# Edits to a minibinder against a HigA family antidote protein

The target is the addiction module antidote protein, HigA family, from Xanthomonadales.

Target sequence: MQHELPIIGSVRGIERAPAHEVALCKTSGQAIGLAILKSGKTASRIADLIGMERAQLSRIIGGTHHFPADKALDFARATHSWAWQQWVSYQCGMDMVPRVESPEERLARLESENAELRARVAA

Starting binder sequence: MEEEKEVESVTVFRFVDKKGNMYALAINKLKDGSYLAQSLINGPGLPYVDQGRIVTEKEAKKLEKEFKKLVKEIKKKQ

The two are predicted to dock like this:
């Protein structure tokens, strides 16, 4: 018998970008652009989804305008990516972690980070 | 109102040059068998992100080849 509740796994959630991809971004606009490209949506569509003019988003990607922090969650939802928030945290020498994280989620995140670090050392 | 097509897979080709400019090409395969192609150049002076377009598999492979050629030309000039 299937569950009466919606199957959460059928909704595309917000994913962490690999830490090394975020670290290679030299500007916040590059992180914004990366998130859009990986989203499978056009930049114009993302702008529409977050209620931003298309030209403004283009200028933010290019680094001439700042991304408004009030739209950060809407952007993450639209792109299905935490990459911008991760980039900001990385600039501060910090990791972004959820305020509520199950032990299983924490283990998965730490294992992913460990594997990524080992790959960099082995190169 | 048109529904957004579902994405089957996402492939992104990316290069960051010595000046910090990012060059990227996304080829996203849609479940209907078509491809969404979108390119970006992000750096001082000439930021660009295109509107994206639906292309065939053949066109997507051509774009990938052209992107790789662009990266090789940039590396030669660095």
């Amino acid at each position: 018998m299937q569950h009466e509740l919606p199957i959460i796994g059928s909704v595309r959630g917000i994913e962490r970008a690999p830490a090394h991809e975020v670290a290679l971004c030299k500007t916040s606009g590059q992180a914004i652009g990366l998130a859009i490209l990986k989203s499978g949506k056009t930049a114009s569509r993302i702008a529409d989804l977050i209620g931003m003019e298309r030209a403004q988003l283009s200028r933010i990607i290019g680094g001439t305008h700042h991304f408004p922090a009030d739209k950060a969650l809407d952007f993450a939802r639209a792109t299905h990516s935490w990459a911008w928030q991760q980039w900001v945290s990385y600039q501060c020498g910090m990791d972004m972690v959820p305020r509520v994280e199950s032990p299983e989620e924490r283990l998965a995140r730490l294992e992913s980070e460990n594997a990524e670090l080992r790959a960099r050392v082995a190169a | 109102m048109e529904e957004e097509k579902e994405v089957e897979s996402v492939t992104v080709f990316r290069f960051v040059d010595k000046k910090g400019n990012m060059y990227a090409l996304a080829i996203n395969k849609l479940k209907d068998g078509s491809y969404l192609a979108q390119s970006l150049i992000n750096g001082p002076g000439l930021p660009y992100v295109d509107q994206g377009r639906i292309v065939t598999e053949k066109e997507a492979k051509k774009l990938e080849k052209e992107f790789k050629k662009l990266v090789k030309e940039i590396k030669k000039k660095q």

All structures and binding outcomes here are computed predictions, not laboratory measurements.

## Leucine in place of Asn42

Leucine in place of the binder's Asn42 is evaluated for binding, and the prediction is unfavorable. On strand 3, asparagine hydrogen-bonds to target Gln30 and the backbone of target Ile61. Leucine's side chain cannot make such bonds, which may be why this candidate has no reliable pose. The starting design remains the baseline.

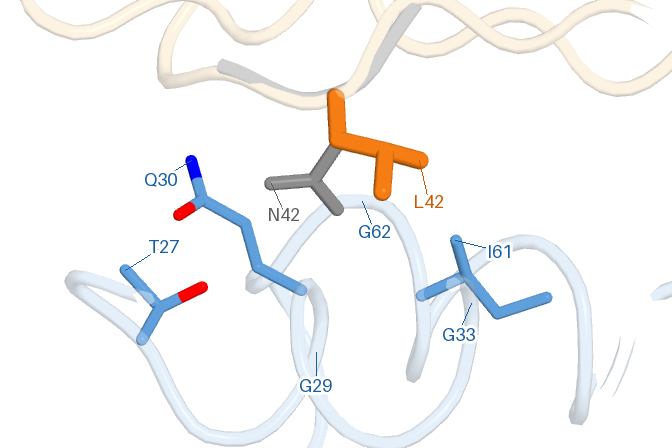
Leucine (orange) in place of Asn42 (gray), with target residues including Gln30 and Ile61 in blue. Dashes in these pictures mark polar contacts in a single prediction; the text follows the consensus of the predictions, so the two can differ.

## Tyrosine in place of Asn28

The predicted effect of this tyrosine on binding is strongly detrimental. Asn28, on strand 2, rests against target Gly40. The candidate cannot be placed with confidence, perhaps because a ring does not fit so near the target's backbone.

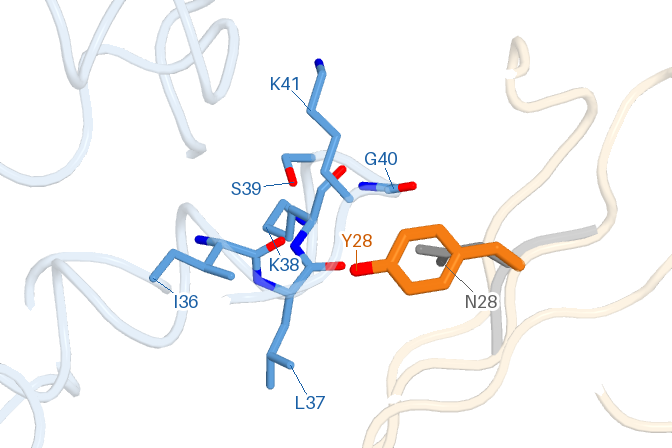
Tyrosine in place of Asn28, overlaid on the baseline pose near target Leu37 and Gly40.

## Glutamine in place of Met22, leucine in place of Asn42

This candidate is predicted to associate less readily than the baseline. Met22, on strand 2, and Asn42 both touch target Gln30, and changing them leaves the pose uncertain. Leu42 is already unfavorable alone, so glutamine's share is unclear.

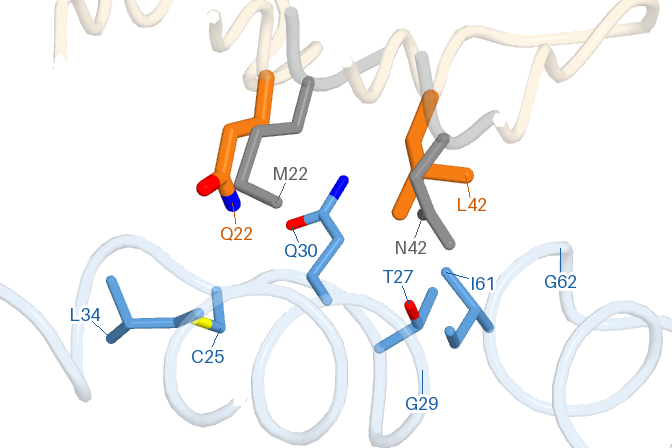
Glutamine and leucine in place of Met22 and Asn42, near target Gln30 and Ile61.

## Glutamine in place of Arg14, leucine in place of Asn42

The computed call on binding for this pair is favorable, and it becomes the baseline. On strand 1, Gln14 keeps arginine's hydrogen bond to the backbone of target Glu21 and its packing against target Glu21 and Leu24. Leu42 gives up the side-chain bonds but retains a backbone bond to target Gln30 and contact with target Ile61.

Because Leu42 alone is unfavorable, Gln14 appears to make the difference in this pairing. Its unchanged contacts do not explain why.

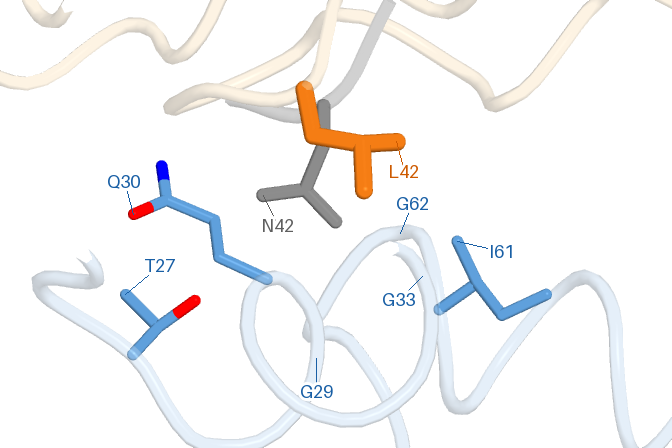
Leucine in place of Asn42, beside target Gln30, Gly33 and Ile61.

## Glutamine in place of Leu36, valine in place of Tyr48

The modelled effect of these edits on binding is detrimental. On strand 3, Gln36 keeps leucine's contact with target Gly40 and adds a bond to its backbone, while binder Asn28 loses one to the backbone of target Leu37. Loop position 48 has no lasting target contact either way, and the cost cannot be assigned to one edit.

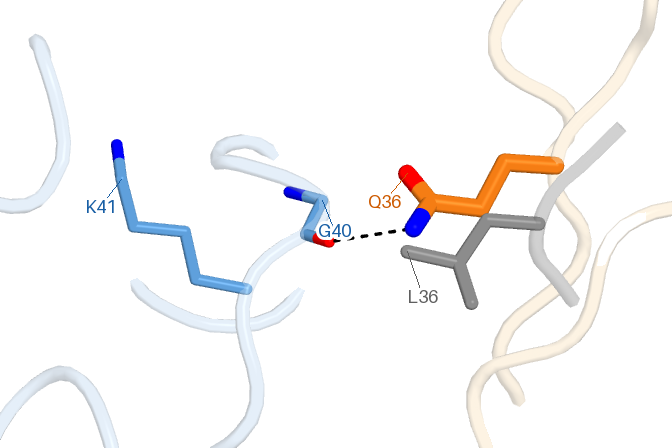
Glutamine in place of Leu36, beside target Gly40 and Lys41.

## Serine in place of Ala26, arginine in place of Gln38

This candidate is expected to associate about as readily as the baseline, and is not kept. Ser26, on strand 2, touches target Leu37 as alanine does. Arg38, on strand 3, preserves the bond to target Lys41's backbone, adds one to target Ile36's, and meets target Leu37. Extra contacts need not bring a gain.

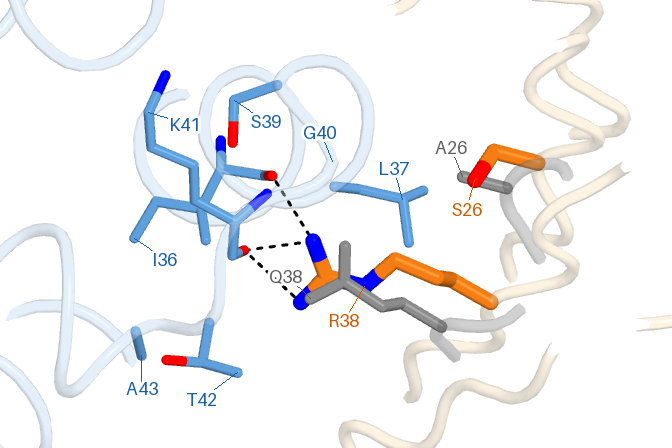
Serine and arginine in place of Ala26 and Gln38, near target Ile36, Leu37 and Lys41.

## Arginine in place of Leu36

Evaluated for binding, this arginine receives a favorable prediction and joins the baseline. Leucine only leans on target Gly40, whereas arginine also bonds to its backbone and lies against target Lys41. Binder Gln38 loses its bond to that lysine's backbone. A long hydrogen-bond donor plausibly suits this target loop's exposed carbonyls.

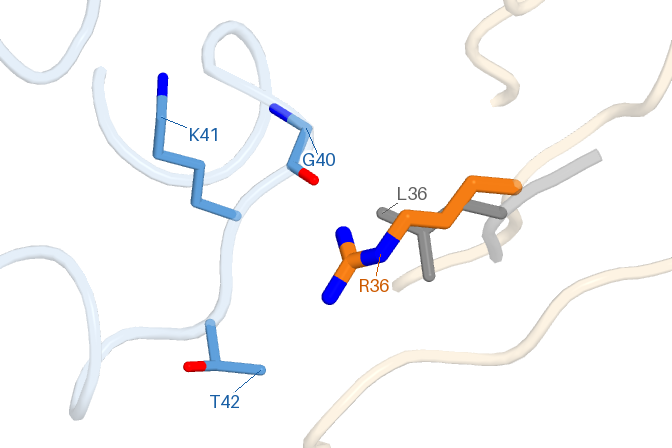
Arginine in place of Leu36, beside target Gly40, Lys41 and Thr42.

## Glutamate in place of both Arg36 and Leu42

The predicted effect of the two glutamates on binding is severely detrimental. The binder shifts: Glu36 loses arginine's hydrogen bond and only grazes target Gly40 and Thr42, while Glu42 loses leucine's hold on target Gln30 and Ile61. Either could be responsible, since a carboxylate neither donates hydrogen bonds nor favors nonpolar neighbors.

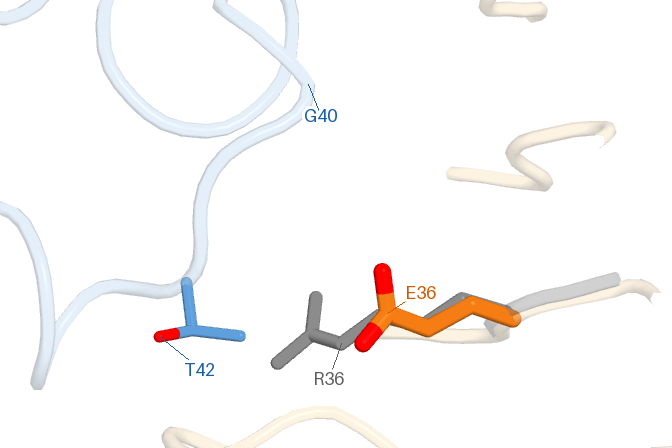
Glutamate in place of Arg36 near target Gly40 and Thr42, with the baseline binder overlaid on the candidate's pose.

## Tyrosine in place of Leu40

With this tyrosine, the binder is predicted to associate far less readily than the baseline. Both side chains reach from strand 3 to target Gly33 and Leu37, though binder Arg36 loses contact with target Lys41. The contacts explain little, but the ring or its hydroxyl may sit poorly on this nonpolar helix face.

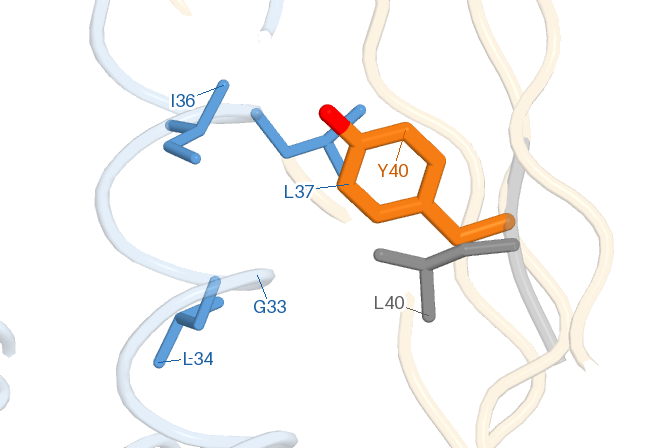
Tyrosine in place of Leu40, facing target Gly33 and Leu37.

## Aspartate in place of Val10, valine in place of Ser39, phenylalanine in place of Leu40

The computed call on binding is favorable, and all three edits carry forward. On strand 1, Asp10 keeps valine's packing against target Lys38 and adds a salt bridge to it, despite the nearby negative charge of target Glu21. Phe40 extends leucine's contacts to target Ile36, hinting that tyrosine's difficulty is its hydroxyl. Val39, on strand 3, loses serine's faint contact with target Leu37. This candidate alone cannot divide the credit.

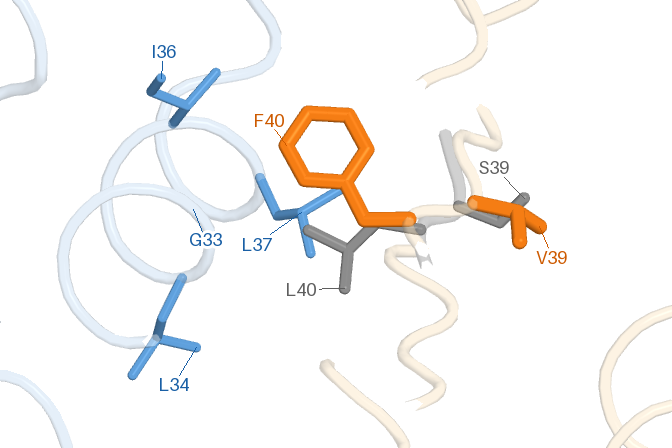
Valine and phenylalanine in place of Ser39 and Leu40, with target Gly33, Ile36 and Leu37.

## Arginine in place of Gln14, aspartate in place of Met22

The modelled effect of this pair on binding is strongly detrimental. In the baseline, Gln14 meets target Glu21 and Leu24, and Met22 covers target Gln30. No dependable pose emerges afterward, possibly because of the restored arginine, the loss of methionine's long nonpolar chain, or both.

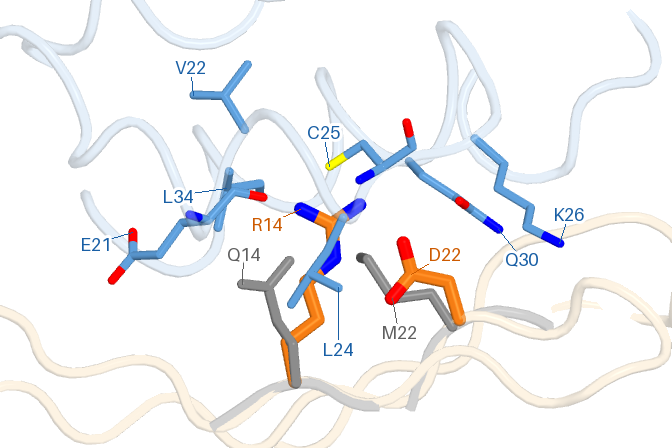
Arginine and aspartate in place of Gln14 and Met22, overlaid on the baseline pose near target Glu21, Leu24 and Gln30.

## Glutamine in place of Gly20, threonine in place of Asn21, glutamate in place of Asn28

These strand 2 edits give a candidate expected to associate far less readily than the baseline. Beforehand, Gly20's backbone bonds to target Gln30, Asn21 brushes that residue, and Asn28 bonds to the target backbone at Leu37 and Lys38. Glutamate cannot replace asparagine as a donor, but with three edits and an uncertain pose, that explanation is tentative.

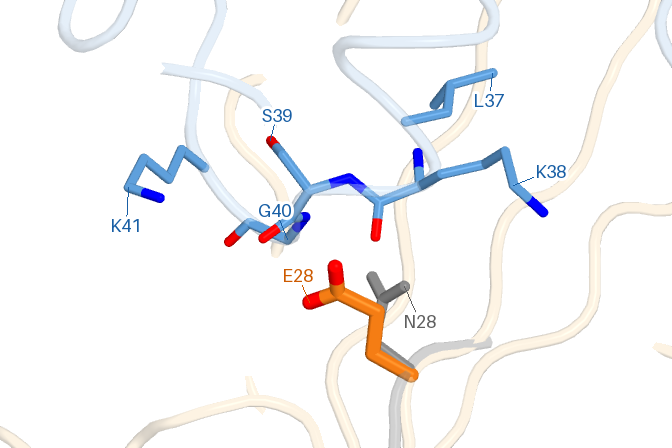
Glutamate in place of Asn28, overlaid on the baseline pose near target Leu37 and Lys38.

## Valine in place of Asp10, aspartate in place of Met22, phenylalanine in place of Gln38

This trio is evaluated for binding, and the prediction is very unfavorable. It removes the charge paired with target Lys38 and replaces the side chains resting on target Gln30 and Leu37. Without a trustworthy pose, the new contacts are unknown.

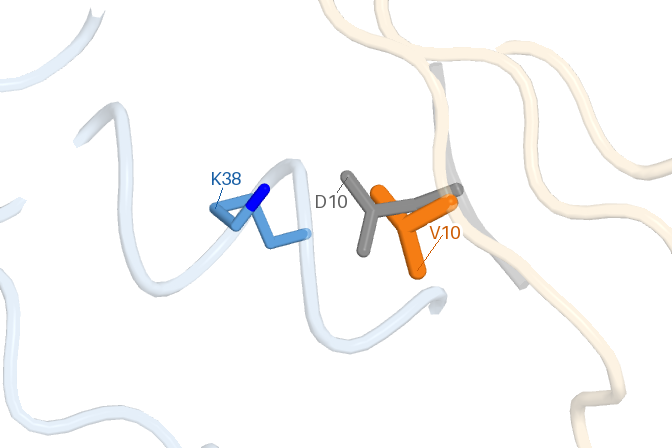
Valine in place of Asp10, overlaid on the baseline pose beside target Lys38.

## Tyrosine in place of Asp10, histidine in place of Asn21

The predicted effect of these edits on binding is severely detrimental, and the binder's placement is uncertain. Asn21 only skims target Gln30, so the likelier cause is tyrosine's inability to replace the salt bridge to target Lys38.

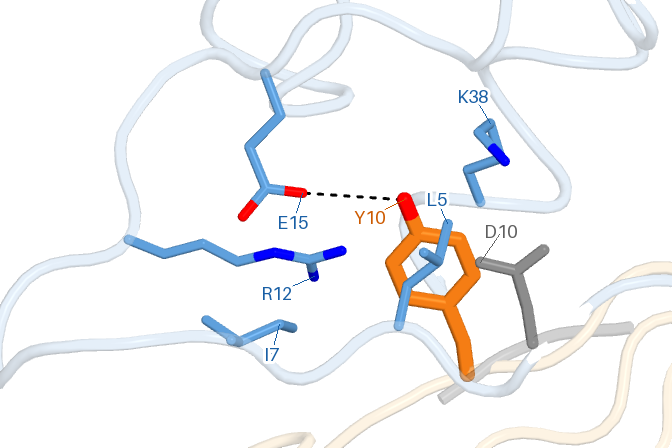
Tyrosine in place of Asp10, with target Arg12, Glu15 and Lys38.

## Valine in place of Asp10

With this valine alone, the binder is predicted to associate far less readily than the baseline, and it finds no convincing pose. The single edit isolates Asp10 as important in this design, most plausibly through its salt bridge to target Lys38.

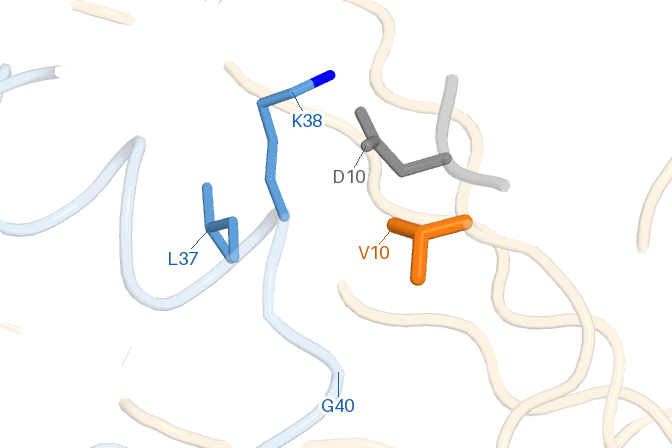
Valine in place of Asp10, with target Leu37, Lys38 and Gly40.

## Valine in place of Asp10, leucine in place of Arg36, phenylalanine in place of Gln38

The computed call on binding for this combination is unfavorable. Val10 touches target Lys38 without a salt bridge, and Leu36 touches target Gly40 without a hydrogen bond. Phe38 keeps glutamine's contact with target Leu37 and adds target Gly40 and Lys41. That packing may explain why the setback is smaller than with Val10 alone.

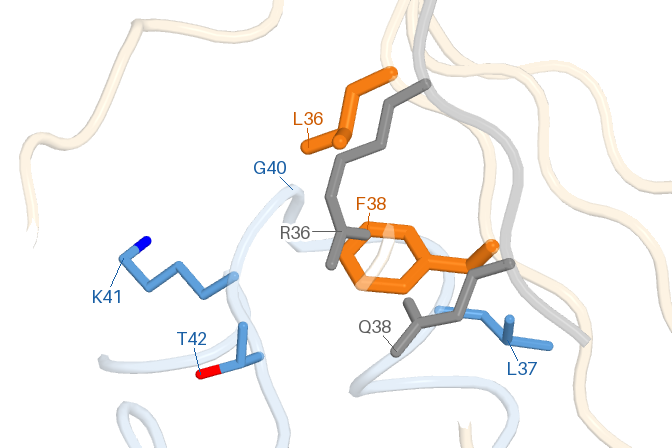
Leucine and phenylalanine in place of Arg36 and Gln38, beside target Leu37, Gly40 and Lys41.

## Tryptophan in place of both Val12 and Phe40, asparagine in place of Gln51

The modelled effect of these edits on binding is strongly detrimental. On strand 1, Trp12 spreads beyond valine's contact with target Leu34 to target Glu21, Leu37 and Lys38. Trp40 adds target Ala43 and Ile61, and loop residue Asn51 meets target Thr42 more fully. Binder Asn28, however, loses its bond to target Leu37's backbone. The large rings may be crowding the interface.

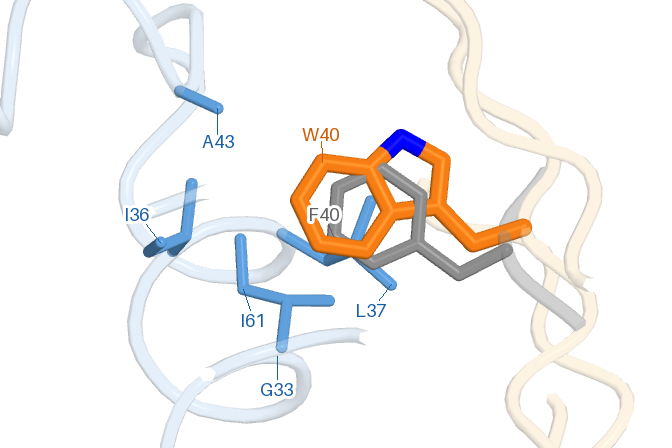
Tryptophan in place of Phe40, among target Ile36, Leu37, Ala43 and Ile61.

## Serine in place of Val39, methionine in place of Phe40

This candidate is predicted to associate more readily than the baseline, and replaces it. Met40 covers target Gly33, Ile36 and Leu37 just as phenylalanine does, while Ser39 regains a light touch on target Leu37. Flexible methionine may fit the helix better, though neither edit is tested alone.

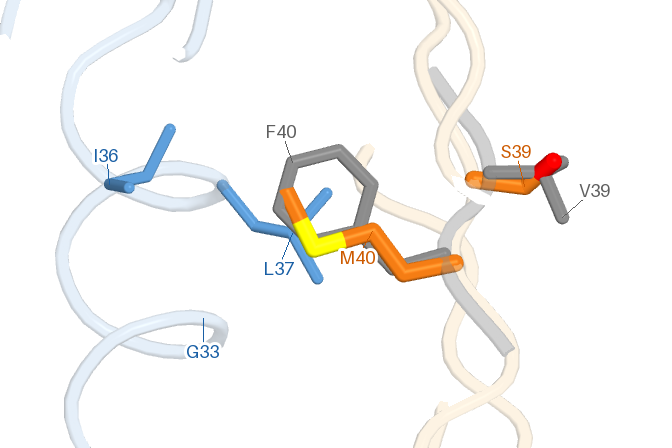
Serine and methionine in place of Val39 and Phe40, with target Gly33, Ile36 and Leu37.

## Asparagine in place of both Met22 and Arg36, serine in place of Gln51

Evaluated for binding, this trio receives a very unfavorable prediction. Asn22 adds a hydrogen bond to target Gln30, and Ser51, like glutamine, hardly reaches target Thr42. Asn36 still bonds to target Gly40's backbone but loses arginine's packing. Binder Gln14 and Leu42 also lose packing against target Glu21 and Ile61, respectively. The new bond apparently cannot offset a looser fit.

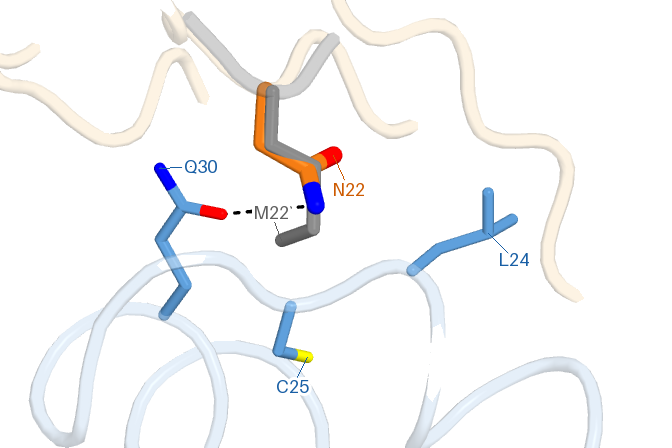
Asparagine in place of Met22, near target Leu24, Cys25 and Gln30.

## The final design and what the target wants

The best design overall is the candidate that introduces Met40 and restores Ser39, and it is predicted to bind far better than the start. It carries aspartate in place of Val10, glutamine in place of Arg14, arginine in place of Leu36, methionine in place of Leu40 and leucine in place of Asn42.

Final binder sequence: MEEEKEVESDTVFQFVDKKGNMYALAINKLKDGSYRAQSMILGPGLPYVDQGRIVTEKEAKKLEKEFKKLVKEIKKKQ

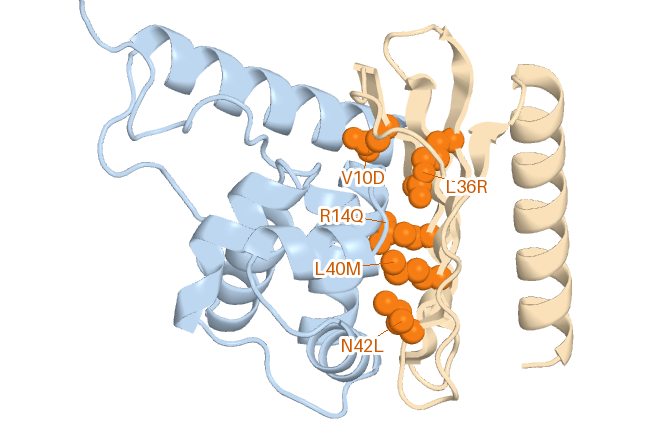
The final complex, with the target pale blue, the binder pale orange and side chains that differ from the start as orange spheres.

The predictions favor a binder whose strands cover the target helix from Gln30 to Lys38 and reach the loop beyond it. The clearest preferences are aspartate at binder position 10, pairing with target Lys38, and arginine at 36, a long donor reaching the backbone of target Gly40. Glutamine at 14 is favored together with leucine at 42, which lies against target Gln30 and Ile61.

At binder position 40, the favored designs put a nonpolar side chain against target Gly33, Ile36 and Leu37, with methionine in the best. They also keep Met22 against target Gln30 and Val12 against target Leu34, although these two are changed only alongside other edits.

The predictions argue against removing the charge at binder position 10 or placing tyrosine at 28 or 40. With less certainty about individual edits, they also disfavor short polar residues at 22, paired tryptophans at 12 and 40, and glutamate at 28, 36 or 42. Overall, they favor side chains matched to the local charge and space over those that simply touch more of the target.